Nanobody replacements against a DUF971 domain-containing protein

Target, a DUF971 domain-containing protein from the Bacteroidota/Chlorobiota group: MEPIEIKRVDNDKLFIKWLDGLSSTVTLKDLRDNCPCASCQGEQVGFKKFEPVKLEVHNPAKYELKSIEPVGNYAIRIIWGDGHDTGIYSFEHLRFVMEKFAIK

Starting nanobody (VHH): QVQLQESGGGLVQAGGSLRLSCAASGSDASIGDADWDRQAPGKQRELVATIFGSGNTDYADSVKGRFTISRDNAKNTVYLQMNSLKPEDTAVYYCNAWIQLSPDHLRMYWGQGTQVTVSS

Backbone model:
């Protein structure tokens, strides 16, 4: 379950071609909303609160892809337009996000 | 069009040395993380050595102390220096690399392999 190609498409999506022959595309918004770092995910038990809508609407750089960097042979790091770079997306996590949110 | 070109294989007597090269050509793209794998007849392909973009390296136990992976970023080339060769090192050796085609585009490339034969 390893990718063989990872690229931005249509300015707002990430495309991954996998070694097993599958291809997946997910929006950058869904990818950012599923950033694996602790600060992005927040850990709360109980009722989930929405982030203030005006903050999400007024920070488009949050969902802009600046660059992708390989991390070892198991992950990528994504550098976002707002400077966020603490998300290390393992290939296993990418496959999960792609399967849950993929645009077909 | 990016290609990985392997060279440096051949026939060598046990105890000898070879240096394999893997050069990326066809664009200004840079080699990121790279591996040398090998496949002996009748065996599964195995990882021999890895060099990461950071310069850190890792080796299979069977080659530690004898093989050295290195890179020359100016030439966009990865090397495998193989010393103290044994007949058990006989295999086709493959270079594999992640290549950064642009800041938002990574792609894996594979070489076609180079034969190394170590005679006793």
């Amino acid at each position: 379950m390893e990718p063989i190609e990872i690229k931005r498409v249509d300015n707002d999506k990430l495309f991954i071609k996998w070694l097993d022959g599958l291809s997946s595309t997910v929006t950058l918004k869904d990818l950012r909303d599923n950033c694996p770092c602790a600060s992005c995910q927040g850990e709360q038990v109980g009722f989930k609160k929405f982030e203030p809508v005006k903050l999400e609407v007024h920070n488009p750089a949050k969902y802009e892809l600046k660059s992708i960097e390989p991390v070892g042979n198991y992950a990528i790091r994504i550098i976002w337009g707002d400077g966020h770079d603490t998300g290390i997306y393992s290939f296993e996590h990418l496959r999960f996000v792609m399967e849950k949110f993929a645009i077909k | 069009q990016v290609q990985l070109q392997e060279s440096g294989g051949g026939l060598v007597q046990a105890g000898g040395s070879l240096r394999l090269s893997c050069a990326a050509s066809g664009s200004d793209a840079s080699i990121g993380d790279a591996d040398w794998d090998r496949q002996a007849p009748g065996k599964q392909r195995e990882l021999v050595a890895t060099i990461f973009g950071s310069g850190n390296t890792d080796y299979a136990d069977s080659v530690k102390g004898r093989f050295t992976i290195s890179r020359d970023n100016a030439k966009n080339t990865v090397y495998l220096q193989m010393n103290s060769l044994k007949p058990e090192d006989t295999a086709v050796y493959y270079c594999n690399a992640w290549i950064q085609l642009s800041p938002d585009h990574l792609r894996m490339y594979w070489g076609q392999g180079t034969q190394v034969t170590v005679s006793s």

The site comprises the target's I4–R8 and K66–P70 strands, adjoining loop residues such as E2, G72 and N73, and helical F91. The binder's CDR3 runs along the first strand, making backbone hydrogen bonds to target I4, I6 and R8, and also reaches target I68. Binder D33 (CDR1) and F52 (CDR2) rest on target G72.

All structures and binding effects here are computed predictions, not measurements. Numbering is sequential along each chain rather than by an antibody scheme. Every replacement is in the binder, and each mutant is compared with the parent, the best design up to that point.

1. Of the parent and the L106V mutant, the better predicted binder is the mutant. This CDR3 position keeps its backbone hydrogen bond to target I6, but where leucine packs against target I68, E69 and P70, valine packs against I6 and P70. A shorter, β-branched side chain favors extended backbone and may fit better between the two target strands. L106V is carried forward.

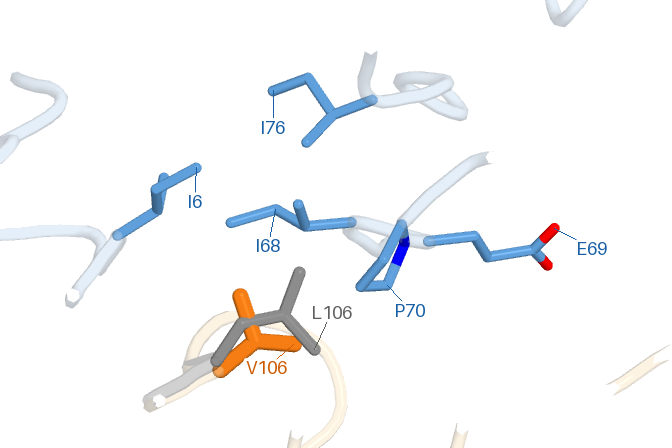
L106V with target I6, I68, E69, P70 and I76; in the close-ups the old side chain is gray, the new one orange and the target's residues blue. Here and below, any dashes link polar atoms that lie close in one sampled model; the text follows the consensus of the predictions, so the two can differ.

2. G32A with D33Q and D104G is likely an improvement. In CDR1, A32 adds a methyl group against target P70, where glycine has no steady contact, and Q33 preserves aspartate's packing and hydrogen bond to the target G72 backbone. In CDR3, G104 gives up packing and a salt bridge with target R8 but keeps the backbone bond. That salt bridge appears dispensable, although no single replacement can be credited. All three enter the parent.

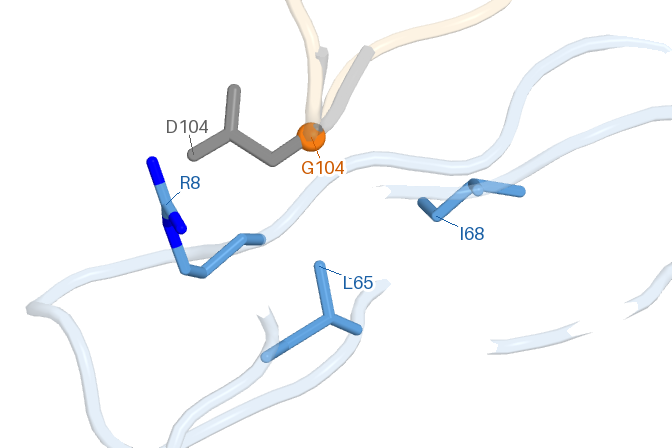
D104G with target R8, L65 and I68.

3. The M108K replacement leaves predicted affinity about unchanged. Lysine keeps methionine's backbone bond and packing with target I4 and adds a salt bridge to target E2. Charge pairs near a flexible chain end often yield little, which may be the case for this CDR3 position. The parent stays.

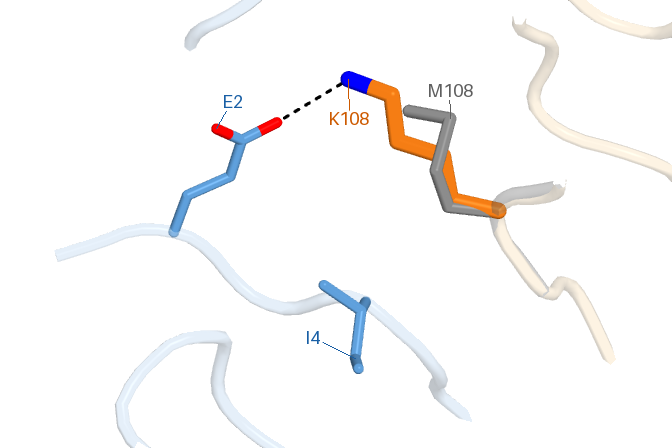
M108K with target E2 and I4.

4. Between the parent and the F52L, P103F, R107K mutant, the prediction favors the parent. L52 only grazes target G72, and K107 loses the salt bridge that the parent's arginine makes with target E5. F103 lies against target R8 and K66, abandoning proline's packing on S67 and backbone bond to I68. Binder Q100 also loses its bond to target I68, though Q33 gains contact with target P70. Loosening at I68 is a plausible cause, but the replacements are not separated.

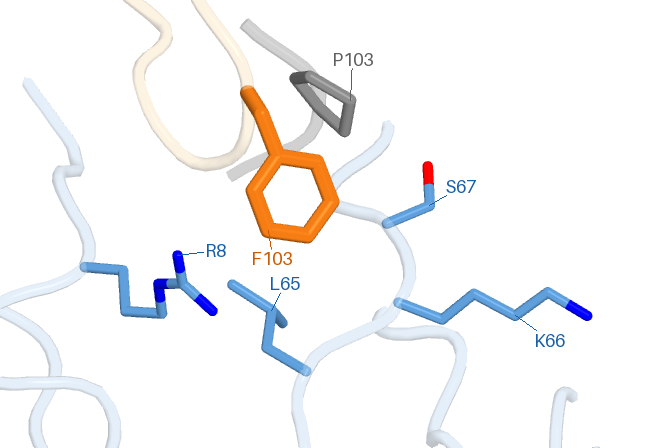
P103F with target R8, L65, K66 and S67.

5. F52N with P103L and H105L is likely a large setback. The mutant has no reliable modelled pose, so its contacts cannot explain the loss. In the parent, the replaced residues touch target G72, S67 and I68, and E5 and K7, respectively. Leucine can neither restrain the loop as proline does nor supply histidine's hydrogen bond to E5. The mutant is dropped.

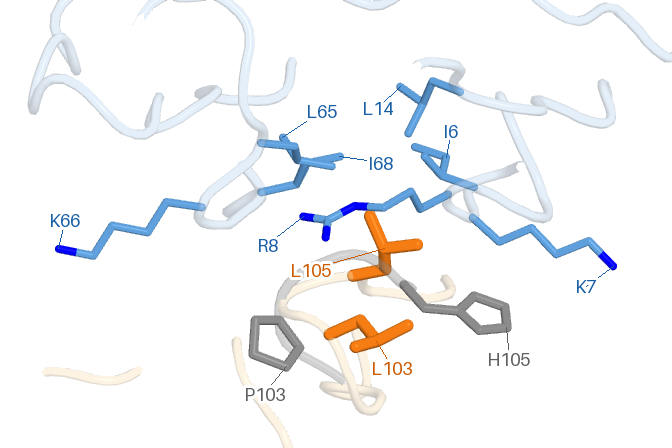
H105L and P103L with target I6, K7, R8, L65, K66 and I68.

6. The A32S, P103T, R107G combination severely compromises predicted affinity. Its placement on the target is again uncertain. It puts a hydroxyl on the side chain facing target P70, removes the proline beside target S67 and deletes the side chain paired with target E5. A more flexible CDR3 could contribute, but this is inference. The parent is retained.

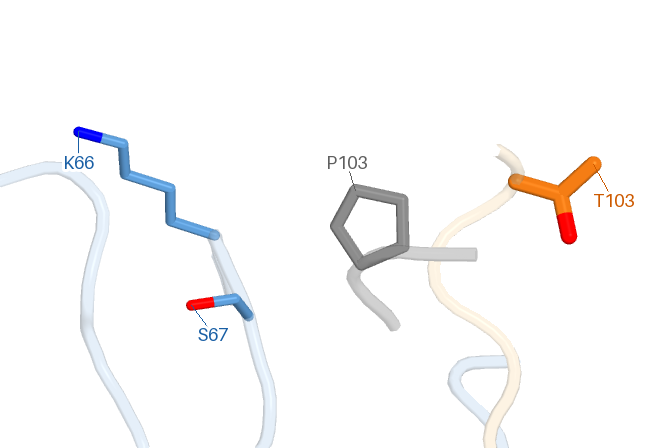
P103T with target K66 and S67, the mutant laid onto the parent's pose.

7. Of the parent and the G104Y, R107Y, M108W mutant, the better predicted binder is the parent, by a wide margin. Y104 adds packing on target R8 and L65, and Y107 trades the target E5 salt bridge for a hydrogen bond. W108 spreads beyond target I4 to P3, I6, P70, I76 and F91. The pose shifts: binder W110 picks up target E2, P3 and N73, while A32 and Q33 lose target P70 and G72. The added aromatic bulk seems to displace CDR1, and the mutant is set aside.

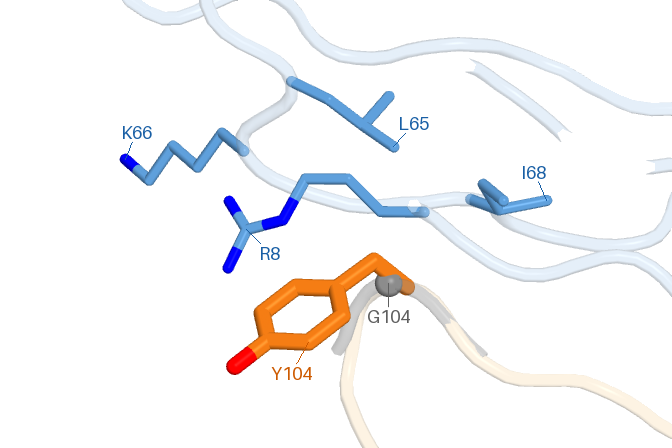
G104Y with target R8, L65, K66 and I68.

8. R107N is likely a setback. Asparagine still touches target E5 but cannot form arginine's salt bridge. A short, neutral side chain probably complements this acidic spot less well than a long, positive one. R107 stays.

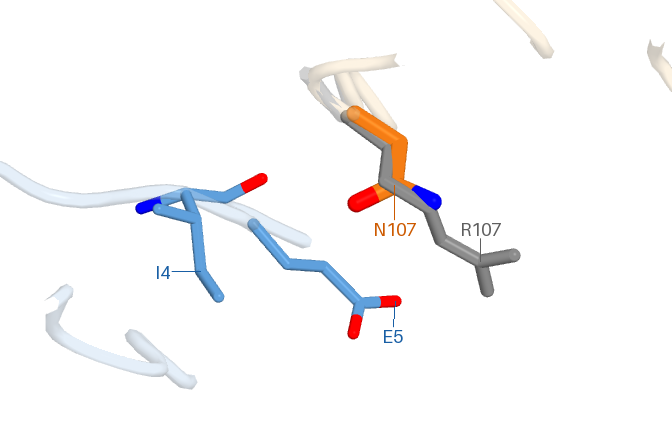
R107N with target I4 and E5.

9. The F52S replacement spares predicted affinity. Serine has no steady target contact, whereas phenylalanine packs on target G72; elsewhere, binder W98 gains packing on target I6. The CDR2 ring appears to contribute little overall. With no clear gain, the parent stays.

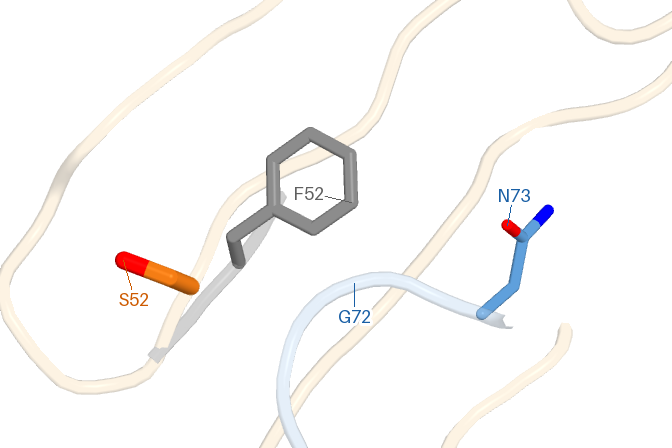
F52S with target G72 and N73.

10. Between the parent and the F52S, G104E, M108Y mutant, the prediction favors neither. S52 lets go of target G72, while Y108 keeps methionine's contacts with target I4. E104 adds packing on target R8 and L65 and a salt bridge to R8. Binder D35 gains a hydrogen bond to target N73, and W98 and W110 reach target F91 and L19, respectively. The contacts do not explain why these additions bring no net benefit. Nothing is carried forward.

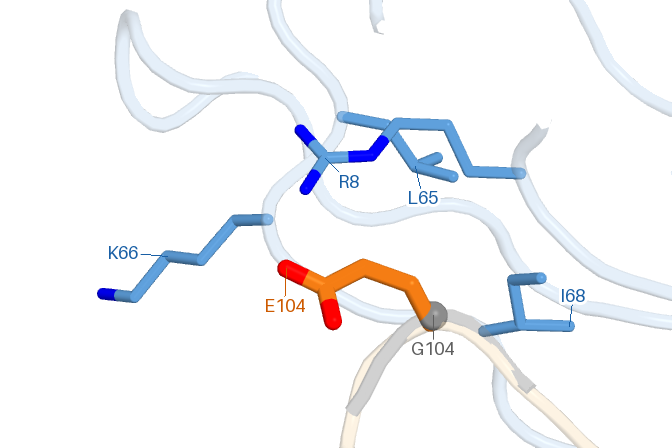
G104E with target R8, L65, K66 and I68.

11. R107K is likely a wash. Lysine packs on target E5 without arginine's salt bridge, just as asparagine does in mutant 8, yet carries no evident penalty. Length or positive charge near E5 therefore seems to matter more than the specific bridge. The parent keeps R107.

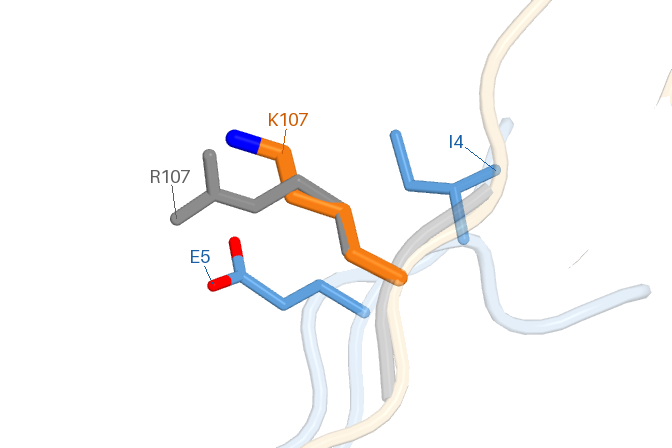
R107K with target I4 and E5.

12. The Q33S, F52N, P103T combination sharply lowers predicted affinity. No dependable pose emerges. The first two replacements shorten the side chains that meet target G72, and the third removes the proline at target S67 and I68. Every mutant so far that lacks a dependable pose replaces P103, which casts suspicion on that change without isolating it. The mutant is discarded.

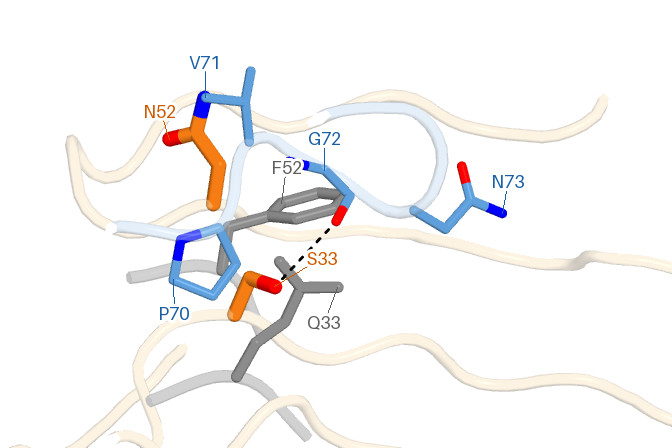
Q33S and F52N with target P70, V71, G72 and N73.

13. Of the parent and the H105Q mutant, the better predicted binder is the parent. Glutamine preserves this CDR3 position's hydrogen bond to target E5 and packing on K7, but loses packing on E5. The flat histidine ring probably covers both neighboring side chains better than a flexible amide does. H105 stays.

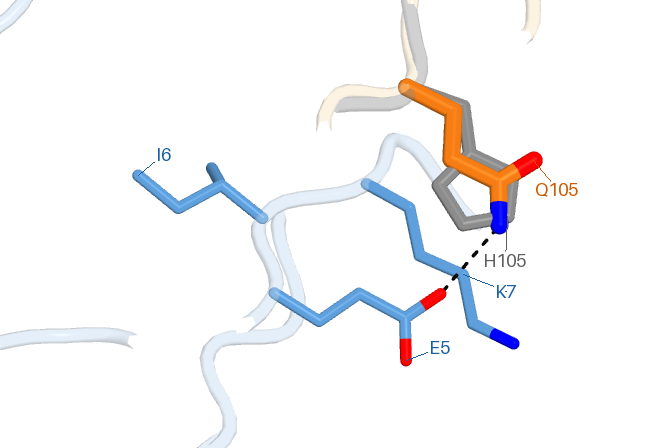
H105Q with target E5, I6 and K7.

14. V106D is likely a setback. The binder adopts a different pose, in which D106 makes a backbone bond and a salt bridge with target R8 in place of valine's backbone bond and packing with I6. A carboxylate is costly to bury among nonpolar side chains, which may drive the rearrangement. V106 is retained.

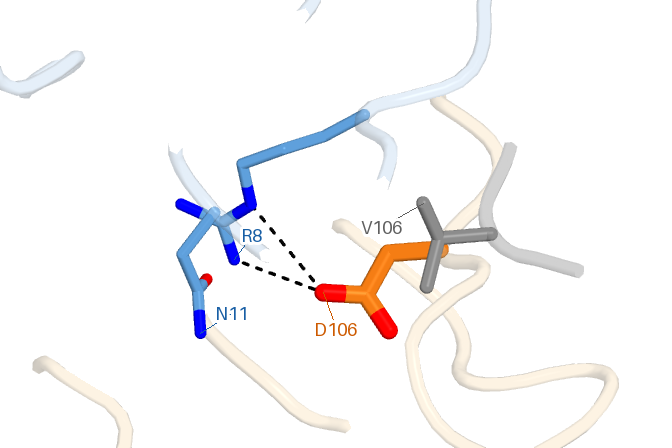
V106D with target R8 and N11, the parent laid onto the new pose.

15. The P103H replacement compromises predicted affinity. Histidine keeps both the packing on target S67 and the backbone bond to target I68, so the contacts do not explain the loss. Proline may help by holding CDR3 in its bound shape, an inference consistent with the losses in mutants 4, 5, 6 and 12. P103 stays.

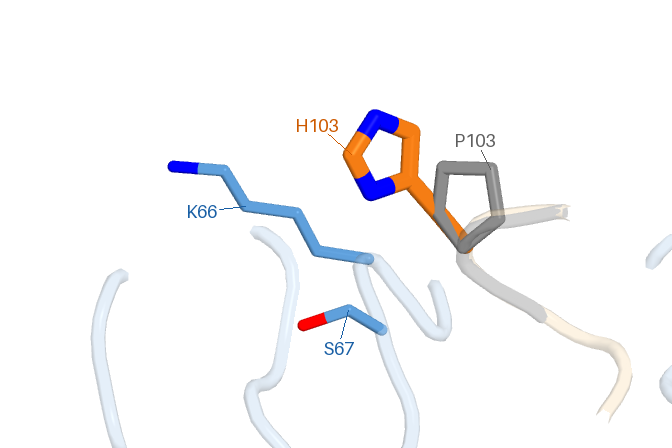
P103H with target K66 and S67.

16. Between the parent and the F52S, G104S, M108K mutant, the prediction favors the mutant. S52 releases target G72, S104 adds packing on target R8 to the backbone bond, and K108 pairs with target E2 while holding I4. Binder Q33 and D35 now pack on target N73, with D35 also hydrogen bonding to it. Binder Q33 loses its bond to target G72, and P103 its packing on target S67. F52S and M108K are each neutral alone, so the gain may come from G104S or from the combination. All three are carried forward.

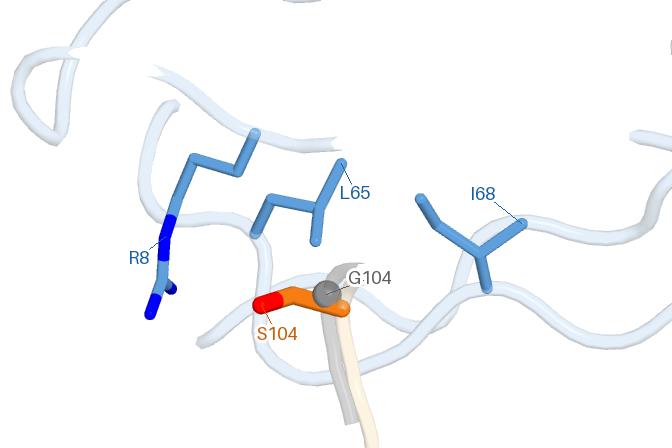
G104S with target R8, L65 and I68.

17. H105S with V106L and R107K is likely a setback. S105 loses histidine's hold on target E5 and only brushes I6, K7 and I68. L106 keeps its backbone bond to target I6 but shifts its packing from I6 toward E69, and K107 drops the target E5 salt bridge. Binder Q33 and D35 leave target N73, although Q33 picks up target P70 and the G72 bond, and P103 regains target S67. Earlier single replacements point to positions 105 and 106 as the likelier causes. The parent stands.

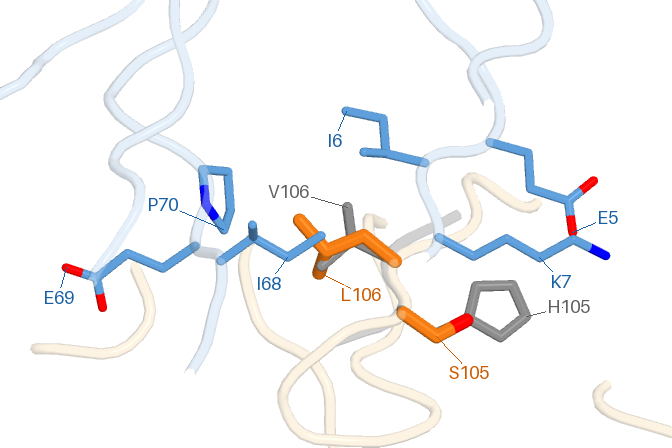
V106L and H105S with target E5, I6, K7, I68, E69 and P70.

The best design is mutant 16, which differs from the start by G32A, D33Q, F52S, D104S, L106V and M108K. It is predicted to bind far better than the starting nanobody, with a confidently modelled interface.

Final sequence: QVQLQESGGGLVQAGGSLRLSCAASGSDASIAQADWDRQAPGKQRELVATISGSGNTDYADSVKGRFTISRDNAKNTVYLQMNSLKPEDTAVYYCNAWIQLSPSHVRKYWGQGTQVTVSS

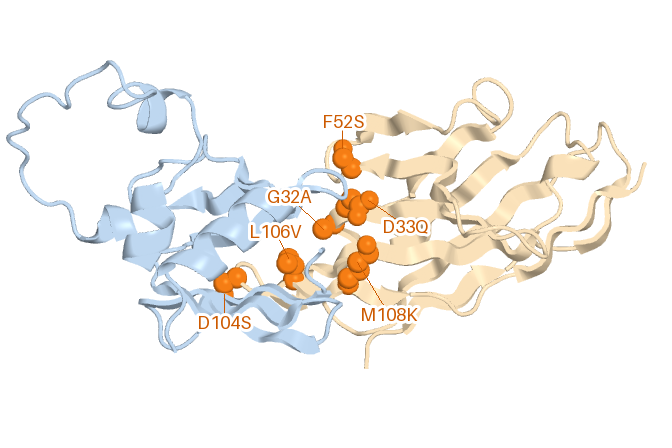
The whole final complex, with the target pale blue, the binder pale orange and the side chains that differ from the start as orange spheres.

For this target, the predictions favor a CDR3 laid along the I4–R8 strand, with backbone bonds from binder positions 104, 106 and 108 to target R8, I6 and I4, and with binder Q100 and P103 bonding to the target I68 backbone. Within that loop they favor proline at 103, histidine at 105 across target E5 and K7, a compact nonpolar valine at 106, and arginine or lysine at 107 beside target E5. Small residues at 104 and lysine at 108 appear in improved mutants, though only alongside other changes.

Around this core, binder W98 covers target P3, I4, I6, P70 and F91, and framework W110 rests on target I4; neither is varied here. In CDR1, a small nonpolar A32 meets target P70, and polar Q33 and D35 meet the G72–N73 loop. Binder position 52 needs no aromatic ring.

The predictions argue against replacing P103 or H105, putting an acid at 106 or a short neutral residue at 107, and loading 104, 107 and 108 with aromatics together. Extra salt bridges or packing do not reliably raise predicted affinity, and both mutants that gain them while moving to another pose fare worse.